A tryptophan on one strand of the target, a PHD-type domain-containing protein from Microthlaspi erraticum, marks the site where a 65-residue minibinder pairs its own strands with the target's backbone.

Target sequence: MRSPNSRKPSYVALVEKIELHVEKNEVKVRVLWYYRPNDLYHGRQNFYGERELLLSDRDDVQSVETIEGKCIVHTLDDFMELKCIREHDYYCRFEYKVHSAVYVPERADVYCLCNKAYNPDVLMVECEKCNDWFHSECIGMTDGEVKKLEHYFCSACSSRDEEVNGDEVDDDEVNDVEVAAPKRRRTG

Starting binder: GVRVRAYMRDGVIIIEIDRSSKSREAYFINQELFSSLSPTEDISFPLDQSDEELEALLREARKSQ

A model of the two together, with the target as the first chain:
């Protein structure tokens, strides 16, 4: 979402080196650029969060005068544990290697029926049997309904419980009606 | 932890910042901002830095331009 004042958003960079060019009385910084998901060539995937950045291996040299301020790029785990997300808080879980055109890691853990990587901006519920995580929409529920669950068992685990008992061909496989509260952990 | 090394190469003092793979301080850069650097006579940089001291060092280096 663009700012109402139409200014371009600032770039984010990791400073690796400071260069003091004494004879010219210049101070420069050598940086690695972070990419925003919207800057990726083939677009933003659904799992990228609003505060997500990708660290690249594209280096650059900038005048120290171009620095507007400081921010913090957390690991995803640390970001998820923040009590309050501030304007300077971002996270990074993927690096983009520009010269080899690969992401590191090349694969992320995937979840839910949709097999997508975790997006911290979107509510999920944990199945108490298989420990997979499911999006509200993918299981046919609203976020409000999911938040009210005391236990949750996904469709596959509900069906498997009936098969373990040795009974089958029974319409008691009503996975859609057996809802359990999800296991959730408050971030500290 | 932030580790800092300083050395000279080709008449340029280089301060390298070695960070862990954990949460990192980063910086907003405005590439549309451009200004001429002013000459200054003094540039001074300590060798041991915390993240806060590194930010102050960058700020002071900007003033000395």
């Amino acid at each position: 979402m663009r700012s109402p004042n139409s200014r371009k958003p600032s770039y984010v960079a990791l400073v690796e080196k400071i260069e003091l060019h004494v004879e010219k009385n210049e101070v420069k910084v050598r940086v690695l650029w972070y990419y925003r998901p919207n800057d990726l060539y083939h677009g933003r995937q659904n799992f990228y969060g609003e505060r997500e950045l990708l660290l690249s291996d594209r280096d650059d040299v900038q005048s120290v005068e171009t620095i507007e301020g400081k921010c913090i790029v957390h690991t995803l785990d640390d970001f998820m544990e923040l009590k309050c997300i501030r304007e300077h808080d971002y996270y990074c879980r993927f690096e983009y290697k520009v010269h080899s055109a690969v992401y590191v890691p090349e694969r992320a853990d995937v979840y839910c029926l949709c097999n997508k990587a975790y997006n911290p901006d979107v509510l999920m519920v944990e199945c108490e049997k298989c420990n997979d995580w499911f999006h509200s929409e993918c299981i046919g529920m609203t976020d409000g309904e999911v938040k009210k669950l005391e236990h949750y068992f996904c469709s596959a685990c509900s069906s498997r419980d009936e098969e373990v008992n040795g009974d089958e061909v029974d319409d008691d496989e009503v996975n859609d009606v057996e809802v359990a509260a999800p296991k959730r952990r408050r971030t500290g | 932890g932030v580790r800092v090394r300083a050395y000279m190469r080709d008449g340029v003092i280089i301060i390298e910042i070695d960070r862990s793979s954990k949460s990192r301080e980063a910086y907003f850069i405005n590439q549309e901002l451009f200004s001429s650097l002013s000459p200054t006579e003094d540039i001074s940089f300590p060798l041991d830095q915390s993240d806060e001291e590194l930010e102050a060092l960058l700020r002071e280096a900007r003033k000395s331009q």

Every structure and outcome here is computed, and none is measured. Each trial mutates the best binder so far, called the baseline.

## Trial 1: Two helix residues

How does E41->Q + F45->M affect complex formation? It is predicted to leave it about the same. Neither position in the binder's helix keeps a lasting contact with the target, before or after, so there seems little to gain or lose. The starting design remains the baseline.

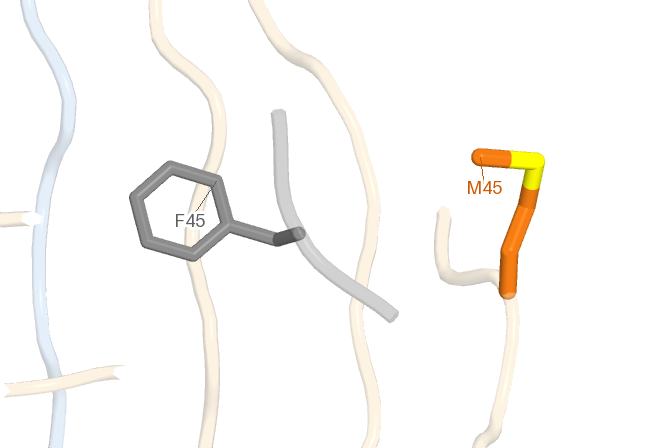
F45->M, with the old binder overlaid on the new pose and no target residue near enough to draw; close-ups show old side chains gray, new ones orange and target residues blue. Each close-up shows one of several predicted models, with close polar atoms joined by dashes; the text counts only contacts that most of the models share.

## Trial 2: A helix proline

What does P46->L do to the interaction? It tightens it, by prediction. Proline has no stable partner, whereas leucine rests against the target's hydrophobic I18 and I67. Binder P39, F45 and L47 also gain contacts, though binder I17 leaves target V15. Leucine suits a helix better than proline and plausibly helps seat it on this greasy patch. The mutation is carried forward.

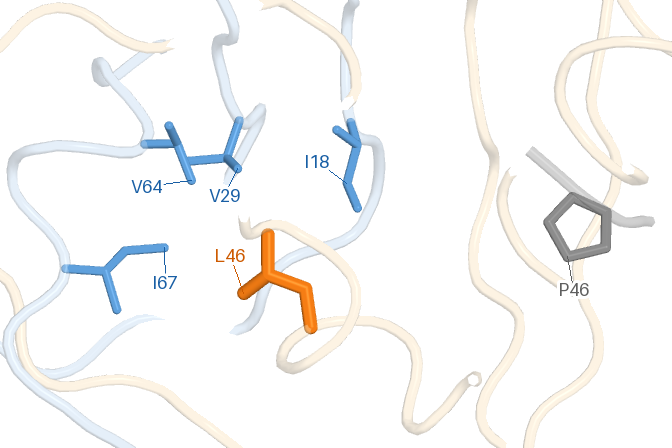
P46->L, with the old binder overlaid on the new pose, beside target I18, V29, V64 and I67.

## Trial 3: The loop after the third strand

Does N30->S + E32->R leave affinity unchanged? No, predicted affinity increases. Serine preserves asparagine's hydrogen bonds to target T66 and E68. Arginine grazes target E65 and T66, where glutamate has no lasting contact, and binder G11 gains a backbone hydrogen bond to target V22. A positive charge may suit this acidic stretch, but neither mutation is tested alone. Both join the baseline.

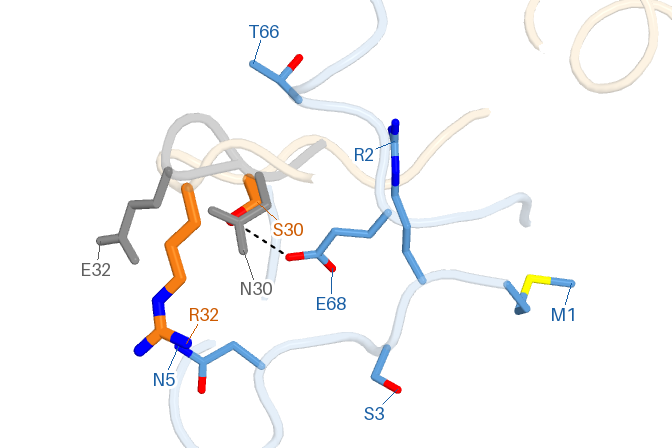
N30->S + E32->R near target R2, S3, T66 and E68.

## Trial 4: Two tyrosines

Does I17->Y + L46->Y gain or lose affinity against the baseline? It is predicted to lose a great deal. In the binder's second strand, Y17 still touches target V15 but gives up target I18 and the backbone hydrogen bond to target E16. Helix position 46 trades target I18 for V64 and I67. The rings may be too bulky to fit around I18, though the blame cannot be divided. Both are dropped.

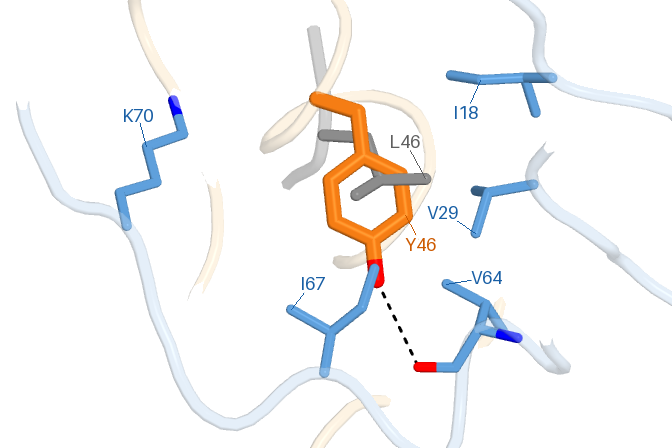
L46->Y among target I18, V29, V64, I67 and K70.

## Trial 5: A strand alanine

Would A26->N make a stronger or a weaker candidate? Much weaker, the prediction suggests. Asparagine keeps the backbone hydrogen bond to target C71, reaches target L14, Y34 and V73, and hydrogen-bonds to Y34, while binder I17 loses target I18. Burying a polar amide here may cost more than it returns, but the contacts alone do not explain so large a fall. Alanine stays.

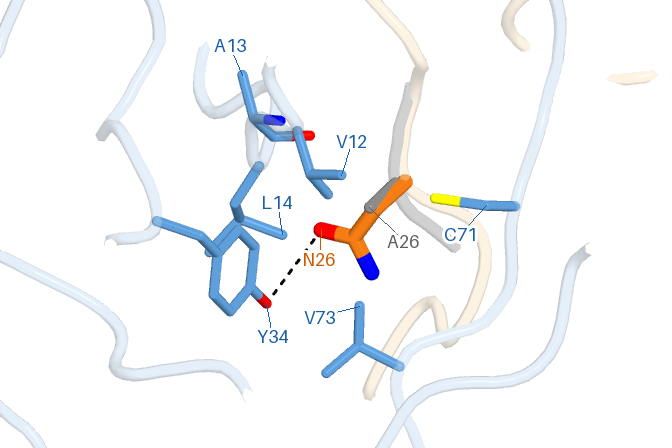
A26->N beside target L14, Y34, C71 and V73.

## Trial 6: The end of the third strand

What happens to binding with I29->W? It is predicted to deteriorate. Isoleucine lies against target W33, Q62 and I67; tryptophan keeps these and adds packing with target Y11, A13 and T66. Its neighbours pay, however: binder F28 loses target V12 and Y90, and binder S30 loses its backbone hydrogen bond to T66. The large ring probably displaces the strand. The baseline stands.

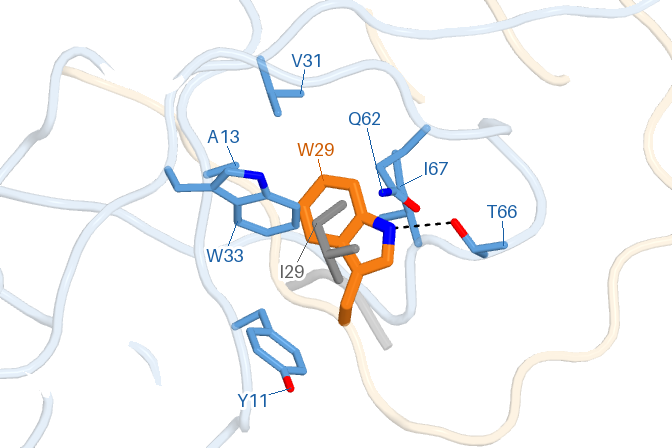
I29->W among target Y11, A13, W33, Q62, T66 and I67.

## Trial 7: Alternating strand positions

How does E25->L + Y27->V affect complex formation? It is predicted to be favored. Glutamate only brushes the target, whereas leucine lies against target V15 and K70 and forms a backbone hydrogen bond with V15. Valine keeps all of tyrosine's partners, target A13, V15, I67 and K70. Binder R24 loses its backbone bond to target V73.

Aliphatic side chains seem to suit this largely nonpolar surface, although the two contributions cannot be separated. Both mutations enter the baseline.

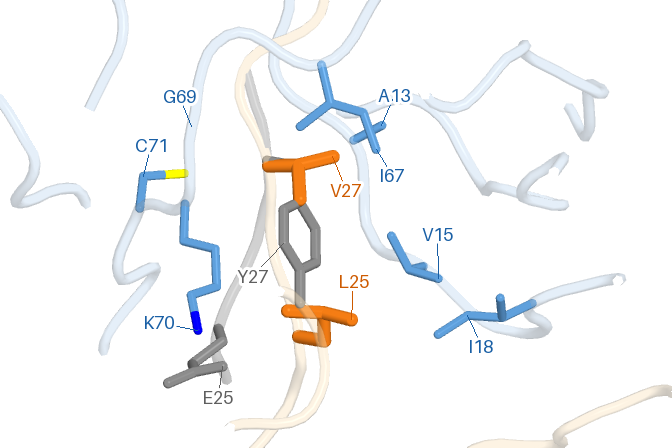
E25->L + Y27->V beside target A13, V15, I67 and K70.

## Trial 8: An amide and a hydroxyl

What does A26->N + F28->Y do to the interaction? Nothing notable; the modelled interaction holds. Binder N26 again hydrogen-bonds to target Y34, and binder Y28 gains a hydrogen bond to target Y90 while leaving target H88. Asparagine's earlier penalty does not appear. Either the tyrosine or the altered strand of the newer baseline might accommodate it, but the contacts do not settle this. Neither mutation is kept.

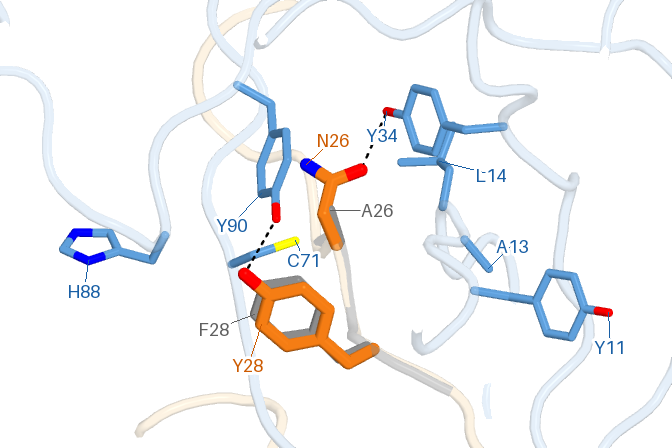
A26->N + F28->Y near target Y34, C71, H88 and Y90.

## Trial 9: Two strands at once

Does I14->T + F28->Y leave affinity intact? Yes, predicted affinity is about the same. In the binder's second strand, threonine leans on target K17 as isoleucine does, suggesting that a fully hydrophobic side chain is unnecessary there. Binder Y28 again exchanges contact with target H88 for a hydrogen bond to Y90. The baseline is unchanged.

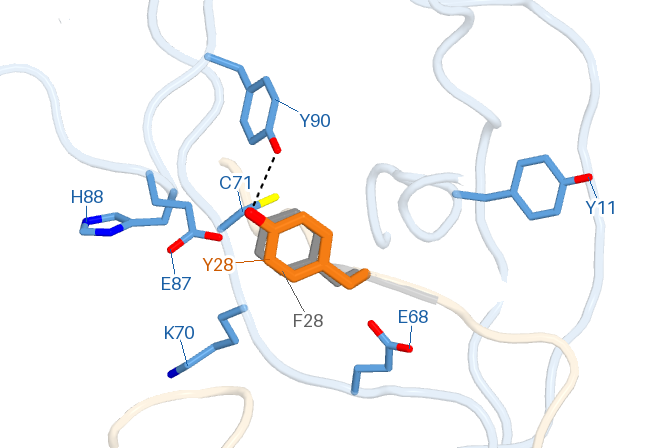
F28->Y beside target E68, K70, C71, H88 and Y90.

## Trial 10: Strand and loop

Does A26->N + L33->P gain or lose affinity? It is expected to lose affinity. Proline touches target E65 as leucine does, asparagine again reaches target Y34 and V73, and binder V27 slips off target K70. Those last two changes also occur in trial 8 without a penalty. The cost could come from asparagine, from proline stiffening the loop, or from both. Neither is adopted.

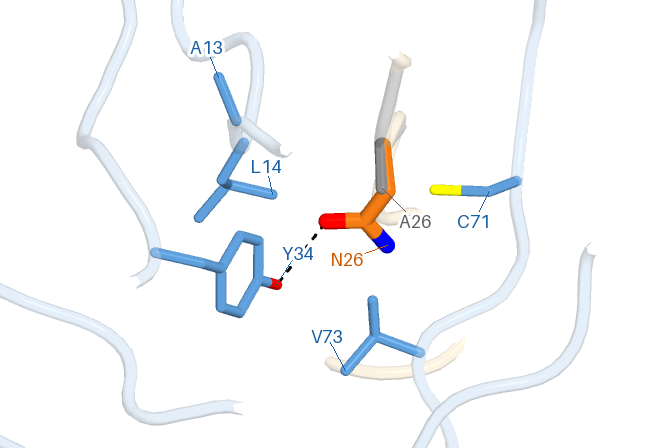
A26->N with target A13, L14, Y34, C71 and V73.

## Trial 11: Two phenylalanines

Would F34->V + F45->R make a stronger or a weaker candidate? Neither; it seems equivalent in the prediction. Binder loop position 34 stops packing against target I67 and E68, and helix position 45 against target K70. Their backbone hydrogen bonds, to target E65 and K70 respectively, survive, so the rings appear dispensable. The baseline retains both phenylalanines.

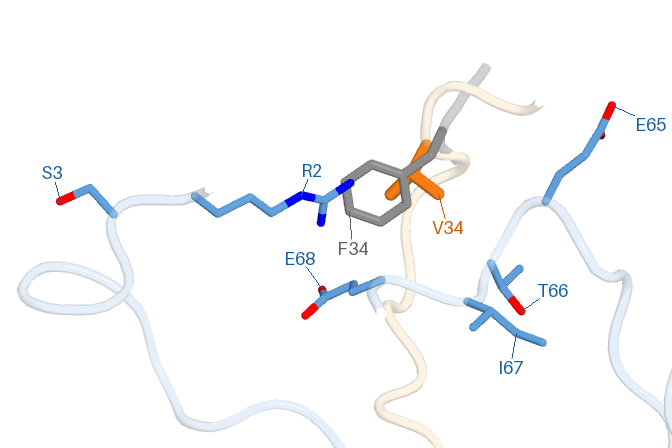
F34->V near target E65, T66, I67 and E68.

## Trial 12: A loop serine

What happens to binding when the binder carries S35->A? Predicted binding stays level. Neither serine nor alanine settles against the target from this loop position, so removing the hydroxyl takes no evident contact away. Serine stays.

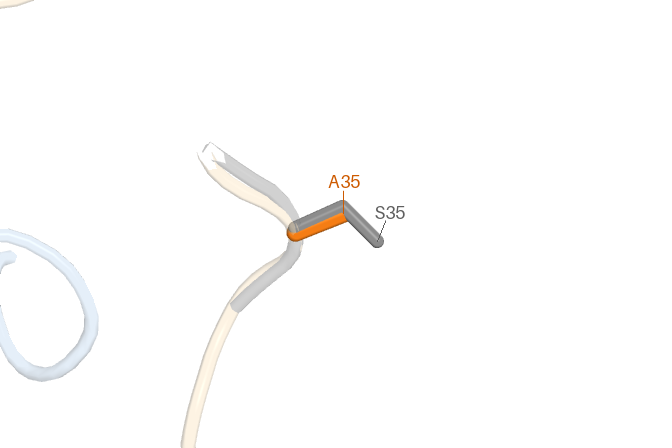
S35->A, with no target residue close enough to show.

## Trial 13: Second strand and helix

How does E16->D + P39->N affect complex formation? It is predicted to be disfavored. The shorter aspartate keeps the salt bridge to target K17 but no longer packs along it. In the helix, asparagine hydrogen-bonds to target N25 but gives up proline's packing against target L20 and N25. Binder G11 also loses its backbone bond to target V22. The new polar contacts apparently fail to repay these losses, and either mutation could be responsible. Both are discarded.

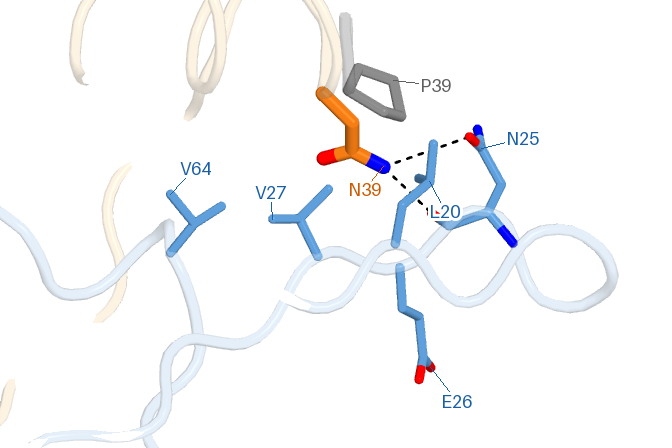
P39->N beside target L20, N25 and V27.

## Trial 14: The strand phenylalanine

What does F28->Y alone do to the interaction? Little; the computed interaction holds. Tyrosine keeps phenylalanine's backbone bonds to target E68 and G69 and most of its packing. The added hydrogen bond to target Y90 may be offset by lost contacts, including the one with target H88. Phenylalanine remains.

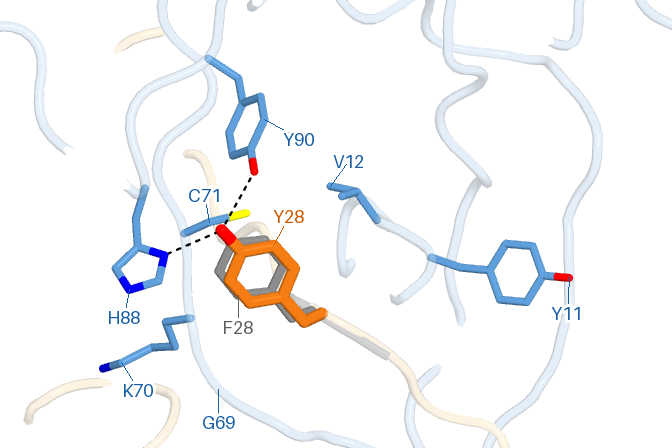
F28->Y among target V12, G69, K70, C71, H88 and Y90.

## Trial 15: The loop phenylalanine

Does F34->V alone leave affinity intact? Yes, modelled affinity is essentially intact. Valine loses the ring's contacts with target I67 and E68 but keeps the backbone hydrogen bond to target E65. As in trial 11, that packing seems to contribute little. The baseline stays as it is.

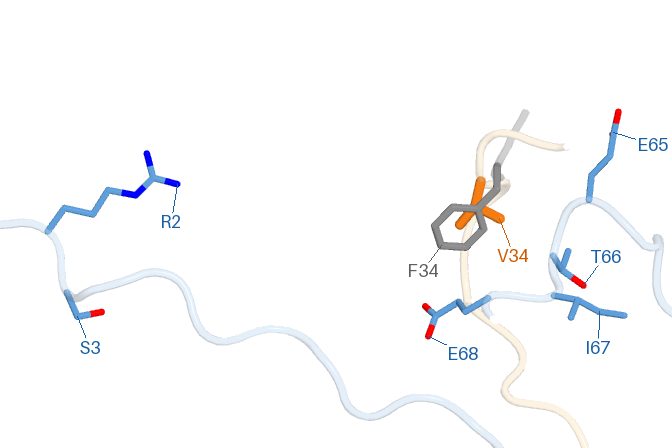
F34->V alongside target R2, S3, E65, I67 and E68.

## What the target wants

The best design is the baseline from trial 7, carrying E25->L + Y27->V + N30->S + E32->R + P46->L. It is predicted to bind far better than the start, with a confidently modelled interface.

Final binder: GVRVRAYMRDGVIIIEIDRSSKSRLAVFISQRLFSSLSPTEDISFLLDQSDEELEALLREARKSQ

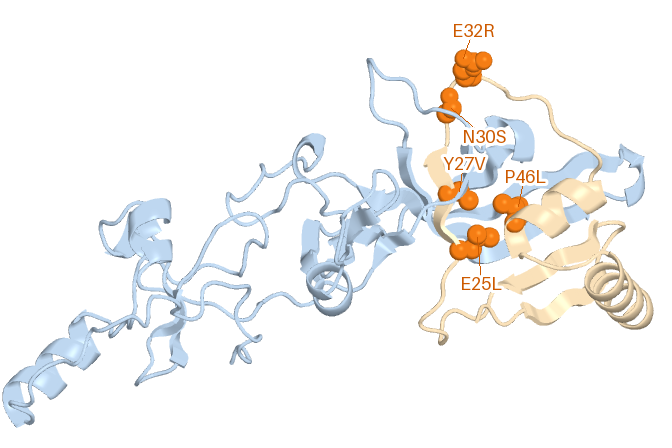
The final complex, with the target pale blue, the binder pale orange and side chains that differ from the start as orange spheres.

The predictions favor two binder strands held to the target by backbone hydrogen bonds and lined with nonpolar side chains. One carries isoleucines at 13, 15 and 17. The other has aliphatic residues at 25, 27 and 29, a small alanine at 26, and phenylalanine or tyrosine at 28, beside target Y90.

They also favor a helix covering target I18, L20 and I67 through binder P39, I43, L46 and L47, with leucine at 46 the only gain isolated by a single mutation. Binder S30 and R32 are favored as a pair near the target's acidic E65 and E68. Binder positions 14, 34, 35, 41 and 45 tolerate the replacements tried.

The predictions disfavor tryptophan at binder position 29, tyrosines at 17 and 46 together, and aspartate at 16 with asparagine at 39. Asparagine at 26 is risky, though its effect depends on context. Extra contacts or side-chain hydrogen bonds do not reliably improve predicted binding, especially when backbone pairing is lost along the way.